# Substitutions in a helical minibinder against TsaE

## The starting design

The starting design was a 71-residue minibinder directed at TsaE, a tRNA threonylcarbamoyladenosine biosynthesis protein from Gammaproteobacteria. All structures and binding effects described here were predicted by computation, not measured.

Target sequence: MQIEDLIDTHATEALGGALIDAIGTAPAVVWLLGELGSGKTTLVRGALRALGFREAVKSPTYTLVEPYSLPHRSLYHFDLYRLGAGEELEYLGIRDYLSEPEALLFIEWPEQGEGWTPAADLQLELHYHGRGRRARLTPCSPRGEQIVARL

Starting binder sequence: QKKEKRRKRIIKIFERWIIRFYEFLQEVKKRSDNDDRSEEEIEEEEKRNERQIQNFLAIFKNAARRLKRLR

Computed backbone of the complex, before any changes:
């Protein structure tokens, strides 16, 4: 378990980029926990910028998933806040994404899919902390431990 | 009986996604009617809307395929 203080939006985005470097080329599942406005999407934006994506990044509140096909990776940004039933994840193609050798899943509100949400390699909790945020990184698998060790 | 229960669940999920698609289209219209955005912001939003529409179409196709398997 590792704690990071994030003084502003740039720090949150930088953590997203650092995660990309630590993850490397292998697949990973990252759970993003925290209240609305805690910086989950900001962190995903930082990760996508590190992968070369320069356009606006917003949470996929209506489709629940936004695929990003990048030159050397696929990143799947999930927002399960509006998920009605966990079984819906089957229709989003989540098993197909998990089978990809370079797939990277960032899942906001993973608890909404209880029983169906892919198990995390890494859990990242974002909390308000003073004028900034605090991130708590918890490895949930041997893969997650490798990622945290490389940060 | 098992097939009928599965079919009803898939139909219910399909209906929920149709409602989400309708809500998405209403939000797109609302944003286009409230035009205080820059040209760059409009272009980026249109690209995102196109991707979101493709995401909805993929979901509808998956639901349709699963209903066909239960016939």
């Amino acid at each position: 378990m590792q704690i990071e203080d994030l003084i502003d939006t740039h720090a949150t985005e930088a953590l997203g980029g650092a995660l990309i470097d630590a993850i490397g080329t292998a697949p990973a599942v990252v759970w993003l926990l925290g209240e609305l406005g805690s910086g989950k999407t900001t962190l995903v934006r930082g990760a996508l910028r590190a992968l070369g994506f320069r356009e606006a990044v917003k949470s996929p509140t209506y489709t629940l998933v936004e695929p990003y096909s990048l030159p050397h990776r696929s990143l799947y940004h999930f927002d399960l806040y509006r998920l009605g039933a966990g079984e819906e994840l089957e229709y989003l193609g989540i098993r197909d994404y998990l089978s990809e050798p370079e797939a990277l899943l960032f899942i906001e509100w993973p608890e909404q899919g209880e029983g169906w949400t892919p198990a995390a390699d890494l859990q990242l909790e974002l909390h308000y902390h003073g004028r900034g945020r605090r991130a708590r990184l918890t490895p949930c698998s041997p893969r997650g431990e490798q990622i945290v060790a490389r940060l | 009986q098992k097939k009928e229960k599965r079919r009803k669940r898939i139909i219910k999920i399909f209906e929920r996604w149709i409602i989400r698609f309708y809500e998405f289209l209403q939000e797109v219209k609302k944003r286009s009617d409230n035009d205080d955005r820059s040209e760059e912001e409009i272009e980026e939003e249109e690209k995102r809307n196109e991707r979101q529409i493709q995401n909805f179409l993929a979901i509808f196709k998956n639901a349709a395929r699963r209903l066909k398997r239960l016939r």

The binder lay against the target with two helices. The first ran from the target's helical residues E87, E88, Y91 and L92 to the loop bearing Y62, T63 and L64. The second stretched from the target's E55 and K58, past the strand at V65 to P67, to Y91. Hydrophobic side chains occupied the middle of the interface, flanked by basic residues facing target glutamates.

Each variant carried one substitution in the binder and was compared with the working design, the best obtained up to that point.

## D33K

The binder with D33K was expected to bind about as avidly as the working design. Neither aspartate nor lysine made a lasting target contact from this position in helix 1, which probably explains why reversing the charge mattered so little.

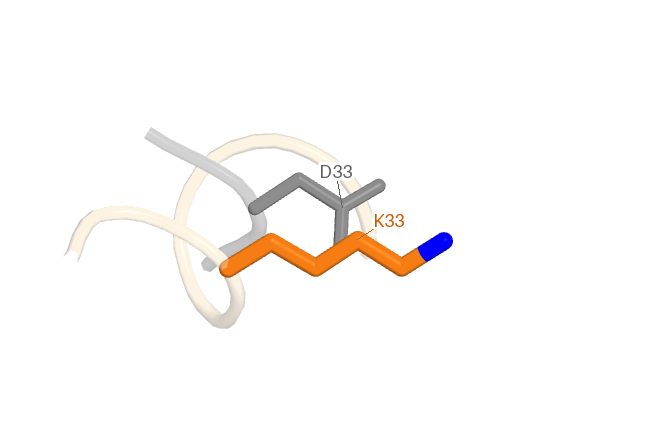
D33K, with no target residue near enough to draw; close-ups show the old side chain in gray, the new in orange and target residues in blue. Only one of the repeated predictions is pictured each time, with dashes for its possible hydrogen bonds; the description keeps to bonds found in a majority of the models.

## I13Y

The I13Y variant showed essentially unchanged predicted binding. In helix 1, isoleucine rested against the target's E87, E88 and Y91. Tyrosine kept these contacts and added a hydrogen bond to E87, but a bond to a carboxylate already well solvated by water may yield little net gain.

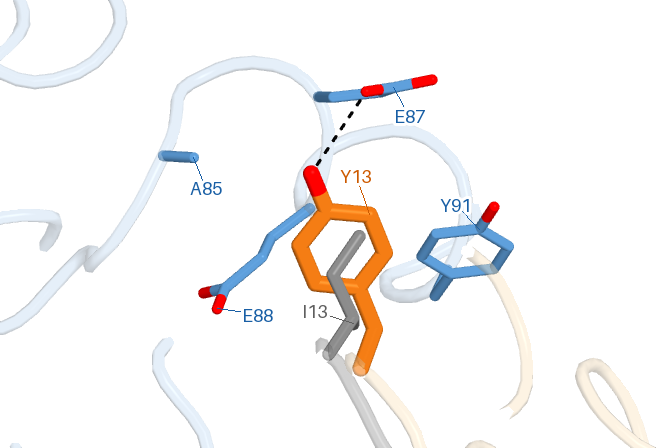
I13Y with the target's A85, E87, E88 and Y91.

## R16Y

Against the working design, R16Y was predicted to lose on binding. The helix 1 arginine had lain against the target's G84 and formed a salt bridge with E88. With tyrosine, the complex could not be modelled reliably, so its contacts were unknown. A rigid ring may have fitted poorly beside the G84 loop.

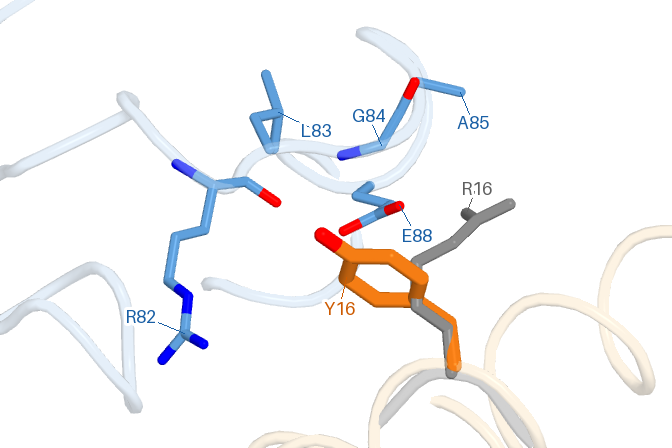
R16Y superimposed on the working design's pose, with the target's R82, L83, G84, A85 and E88.

## R9K

With R9K, the binder was predicted to hold the target about as tightly as before. Lysine preserved the salt bridge from helix 1 to the target's E87, suggesting that either cation served. Elsewhere, the binder's R16 lost contact with target G84 and its K47 with target E55, without evident cost.

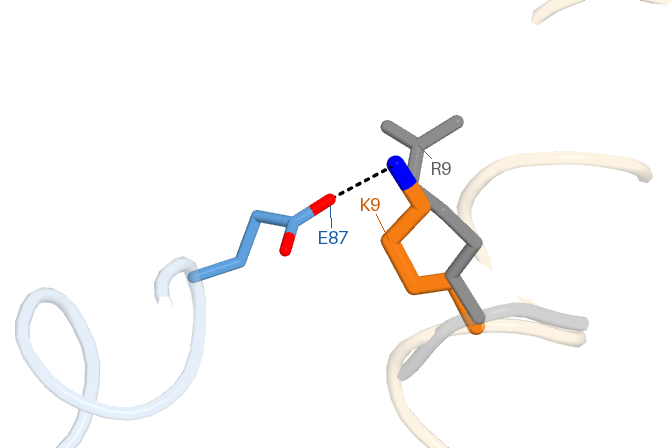
R9K beside the target's E87.

## Q52N

Modelled binding stayed about level in the Q52N variant. Glutamine in helix 2 both touched and hydrogen-bonded to the target's T63. The shorter asparagine kept only the packing, which implied that the hydrogen bond contributed little.

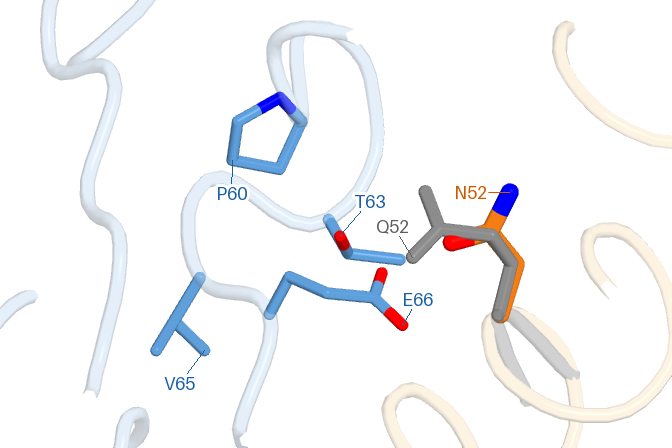
Q52N with the target's P60, T63, V65 and E66.

## R16T

R16T roughly tied with the working design on predicted binding. Threonine gave up the contact with the target's G84 and the salt bridge to E88, which it only grazed. Since these interactions appeared dispensable, the earlier setback with tyrosine more plausibly arose from its bulk or shape than from the loss of arginine.

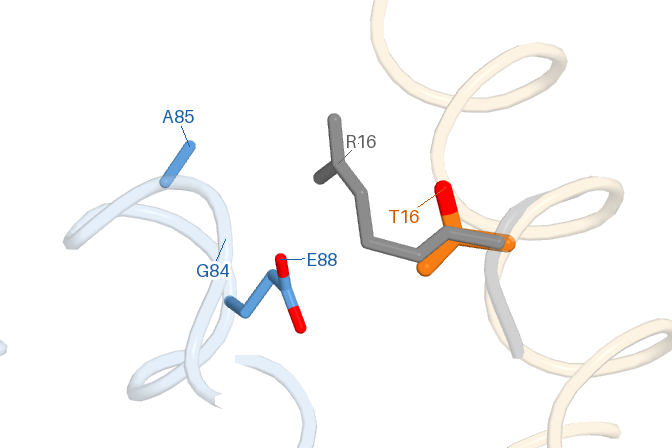
R16T with the target's G84, A85 and E88.

## R66K

The binder carrying R66K was expected to match the working design in affinity. Like arginine, lysine lay against the target's E90 and Y91 from helix 2, and it added a salt bridge to E90. The binder's K47 and R51 meanwhile lost their bridges to the target's E55, possibly offsetting any gain.

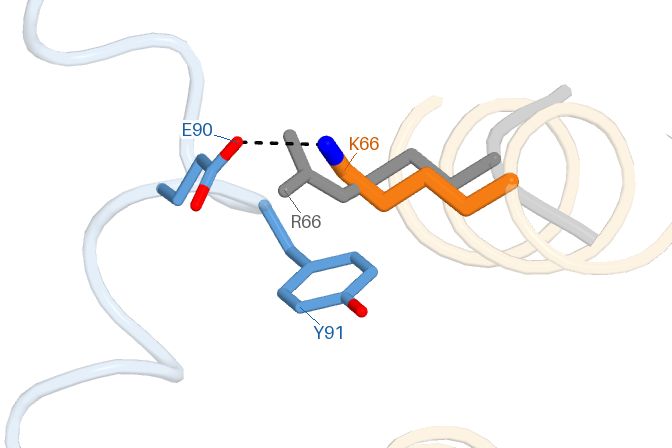
R66K beside the target's E90 and Y91.

## K47N

The K47N variant showed no clear change in computed binding. Lysine in helix 2 had paired with the target's E55, whereas the short, neutral asparagine scarcely reached it. The lysine's salt bridge therefore seemed to be worth little.

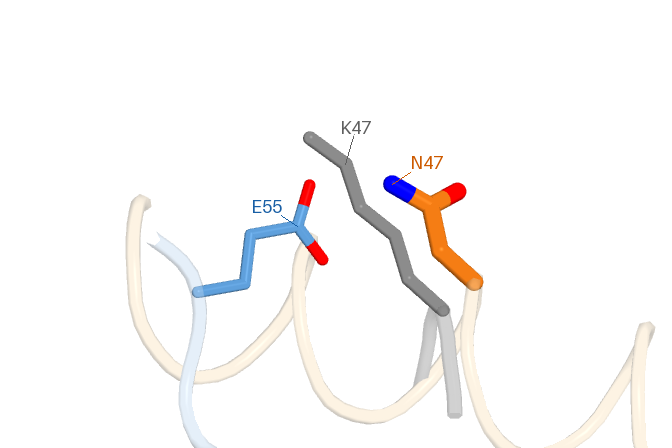
K47N beside the target's E55.

## F24Y

Compared with the working design, F24Y was a predicted draw. Both rings leaned on the target's Y62 from helix 1, and the added hydroxyl found no target partner. The binder's R48 lost its hydrogen bond to the backbone of target K58, with no apparent penalty.

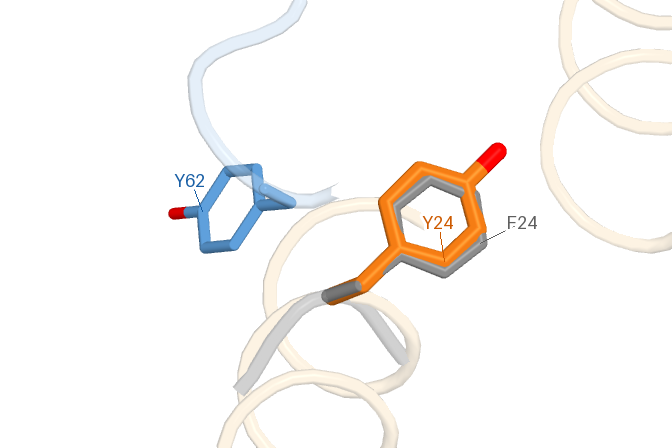
F24Y beside the target's Y62.

## E23P

The binder with E23P was expected to bind less avidly than the working design. Glutamate had packed against the target's Y62 and formed a salt bridge with R82, while the proline variant gave no trustworthy pose. Proline removed the charge and, lacking a backbone amide hydrogen, may also have distorted helix 1. The two effects could not be separated.

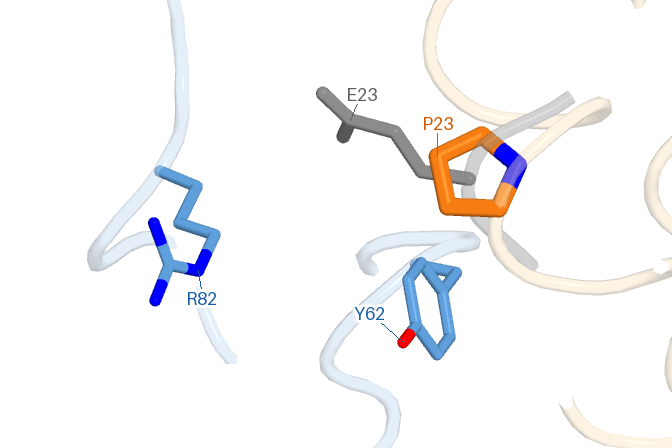
E23P with the target's Y62 and R82.

## I10V

Predicted binding was much the same in the I10V variant. Valine, one carbon smaller, still reached the target's Y91 from helix 1. The binder's E45 gained a salt bridge to target K58, while its R16 and K47 lost their respective contacts with target G84 and E55.

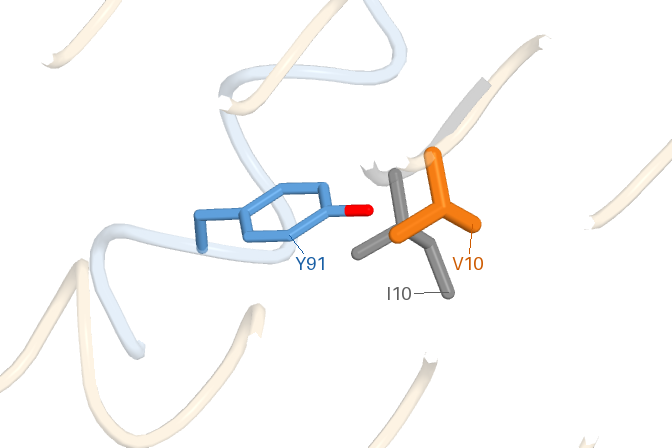
I10V beside the target's Y91.

## A63G

A63G came out even with the working design on modelled binding. Alanine and glycine alike only brushed the target's Y91 from helix 2, so removing the methyl group apparently sacrificed little. As no substitution had yet been retained, the starting sequence remained the working design.

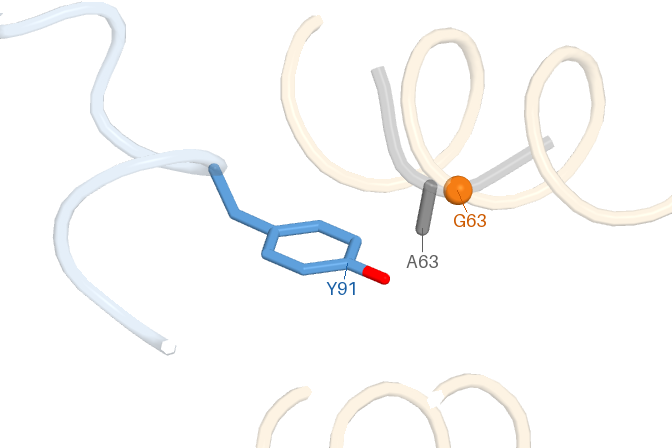
A63G beside the target's Y91.

## W17F

With W17F, the binder was predicted to bind more avidly than the working design. From helix 1, tryptophan had contacted the target's T63, L64 and L92. Phenylalanine kept both leucines but exchanged T63 for E88. Elsewhere, the binder's R20 came to rest on target Y62, and its R16 left target G84. The smaller, wholly nonpolar ring may have fitted the leucine patch more comfortably. W17F was carried forward.

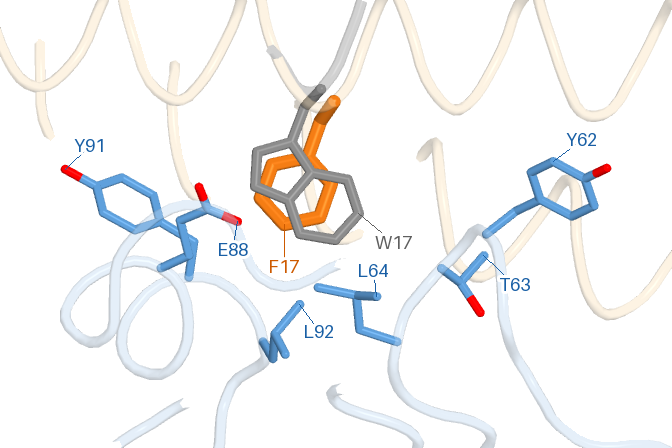
W17F with the target's Y62, T63, L64, E88, Y91 and L92.

## K47R

The K47R variant showed better predicted binding. In the W17F background, lysine hardly touched the target's E55, whereas arginine formed a salt bridge with it. Other helix 2 residues also gained packing: E44 against target E55, R48 against target E66 and Q52 against target T63. Because losing the lysine bridge had earlier been harmless, the benefit may have come from arginine's longer reach and broad guanidinium group seating this stretch of helix better. The working design became W17F+K47R.

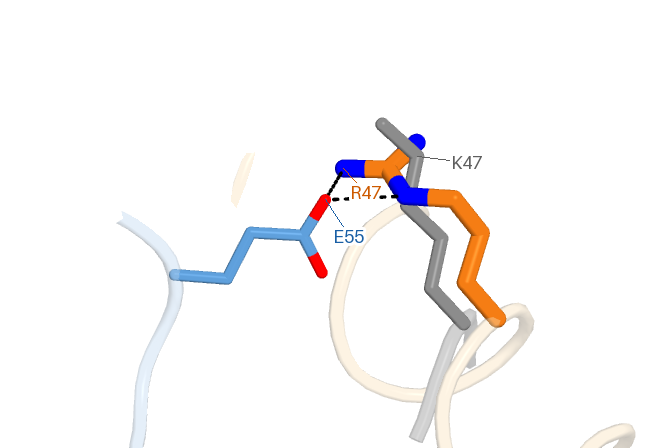
K47R beside the target's E55.

## A63E

Against the working design, A63E lost heavily on predicted binding. Alanine now packed against the target's Y91, as did the glutamate replacing it. However, the binder's F17, R48 and N55 lost packing with the target's E88, E66 and P67, respectively. A larger, charged side chain beside Y91, in an already acidic region, plausibly unsettled the wider interface. The substitution was discarded.

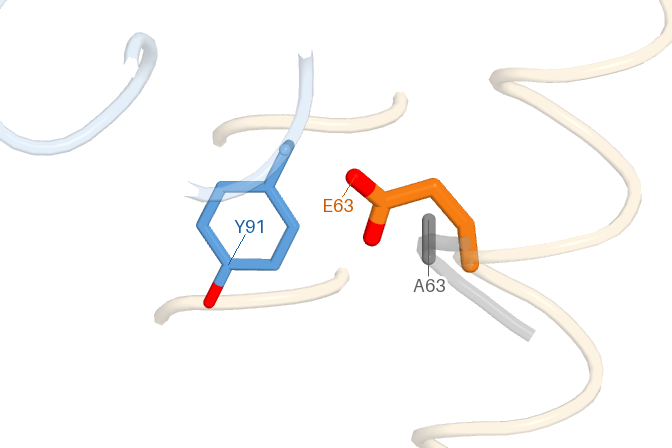
A63E beside the target's Y91.

## Q52L

The binder with Q52L was expected to bind about as well as the working design. Leucine gave up the hydrogen bond to the target's T63 but packed against T63 and E66. The binder's F17 gained contact with target Y91, while its N55 and F56 lost contact with target T63 and Y62, respectively. These changes seemed to balance, and glutamine was kept.

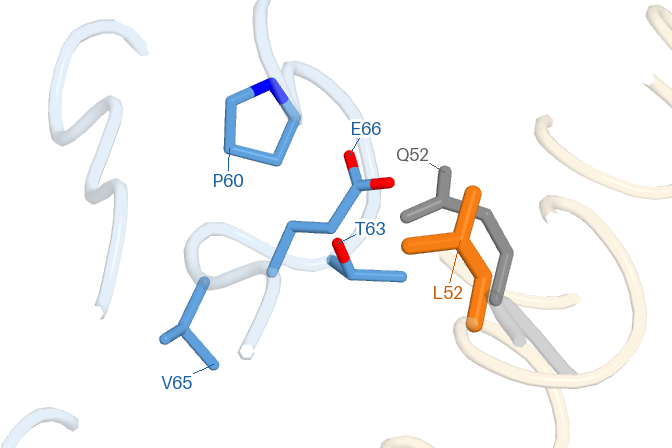
Q52L with the target's P60, T63, V65 and E66.

## Q52M

The Q52M variant showed poorer computed binding and was set aside. Like leucine, methionine replaced glutamine's hydrogen bond with packing against the target's T63 and E66. The contacts did not explain the decline, since both leucine and asparagine had lost that bond without harm.

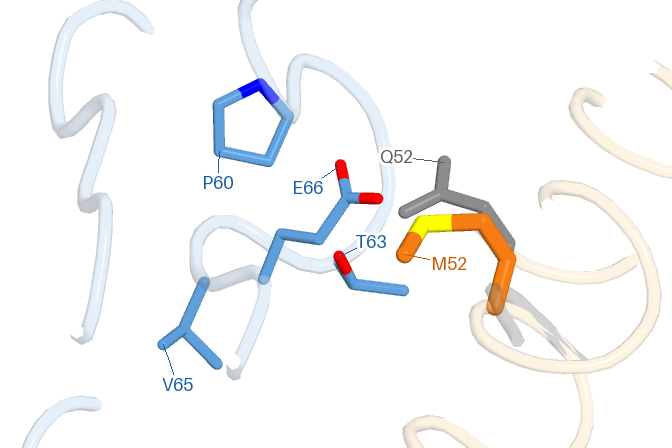
Q52M with the target's P60, T63, V65 and E66.

## N55V

N55V surpassed the working design by a wide margin in predicted binding. Asparagine in helix 2 had packed against the target's T63 and P67 and hydrogen-bonded to the backbone of V65. Valine kept the packing without that bond, and the binder's Q52 also lost its hydrogen bond to target T63. A compact nonpolar group probably suited the threonine and proline surface better than an amide, which is costly to strip of water. N55V was retained.

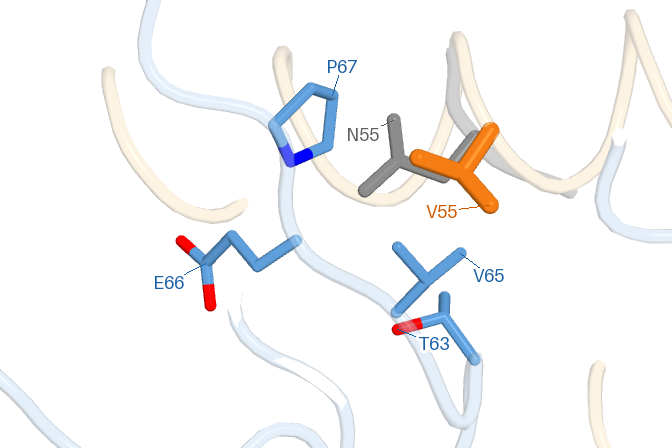
N55V with the target's T63, V65, E66 and P67.

## The resulting design

The best design was W17F+K47R+N55V. It was predicted to bind far better than the starting design, and its interface was modelled with confidence.

Final binder sequence: QKKEKRRKRIIKIFERFIIRFYEFLQEVKKRSDNDDRSEEEIEEEERRNERQIQVFLAIFKNAARRLKRLR

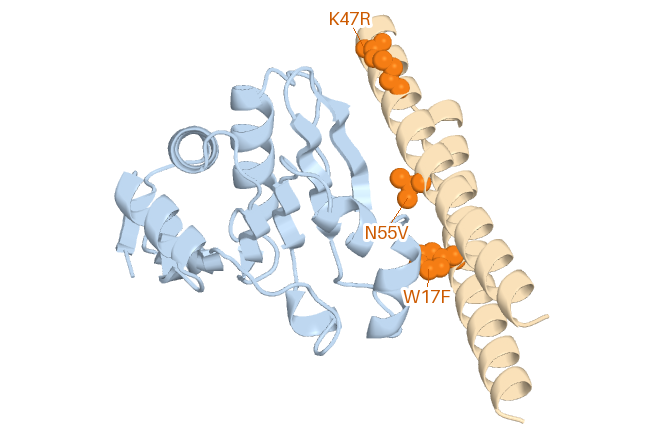
The final complex, with the target in pale blue, the binder in pale orange and side chains differing from the start as orange spheres.

## What TsaE wants from a binder

The predictions favored a closely fitted nonpolar center, with phenylalanine at binder position 17 against the target's L64 and L92, and valine at position 55 against the target's T63 and P67. Around these, the binder's I10, I13 and I59 covered target Y91, and its F24 and F56 met target Y62. Valine was tolerated at position 10 and tyrosine at 13 and 24, while positions 56 and 59 went untested.

At the rim, the predictions favored arginine at position 47, facing the target's E55. The binder's R9, R16, R20, R48 and R51 paired with the target's E87, E88 and E66, and its E23 with target R82. Individual polar contacts were nevertheless poor guides to predicted affinity, as several were added or removed with little effect.

The predictions argued most strongly against glutamate at binder position 63, where a small, uncharged residue suited the space beside the target's Y91. They also disfavored tyrosine at 16, proline at 23 and, for reasons the contacts left unclear, methionine at 52.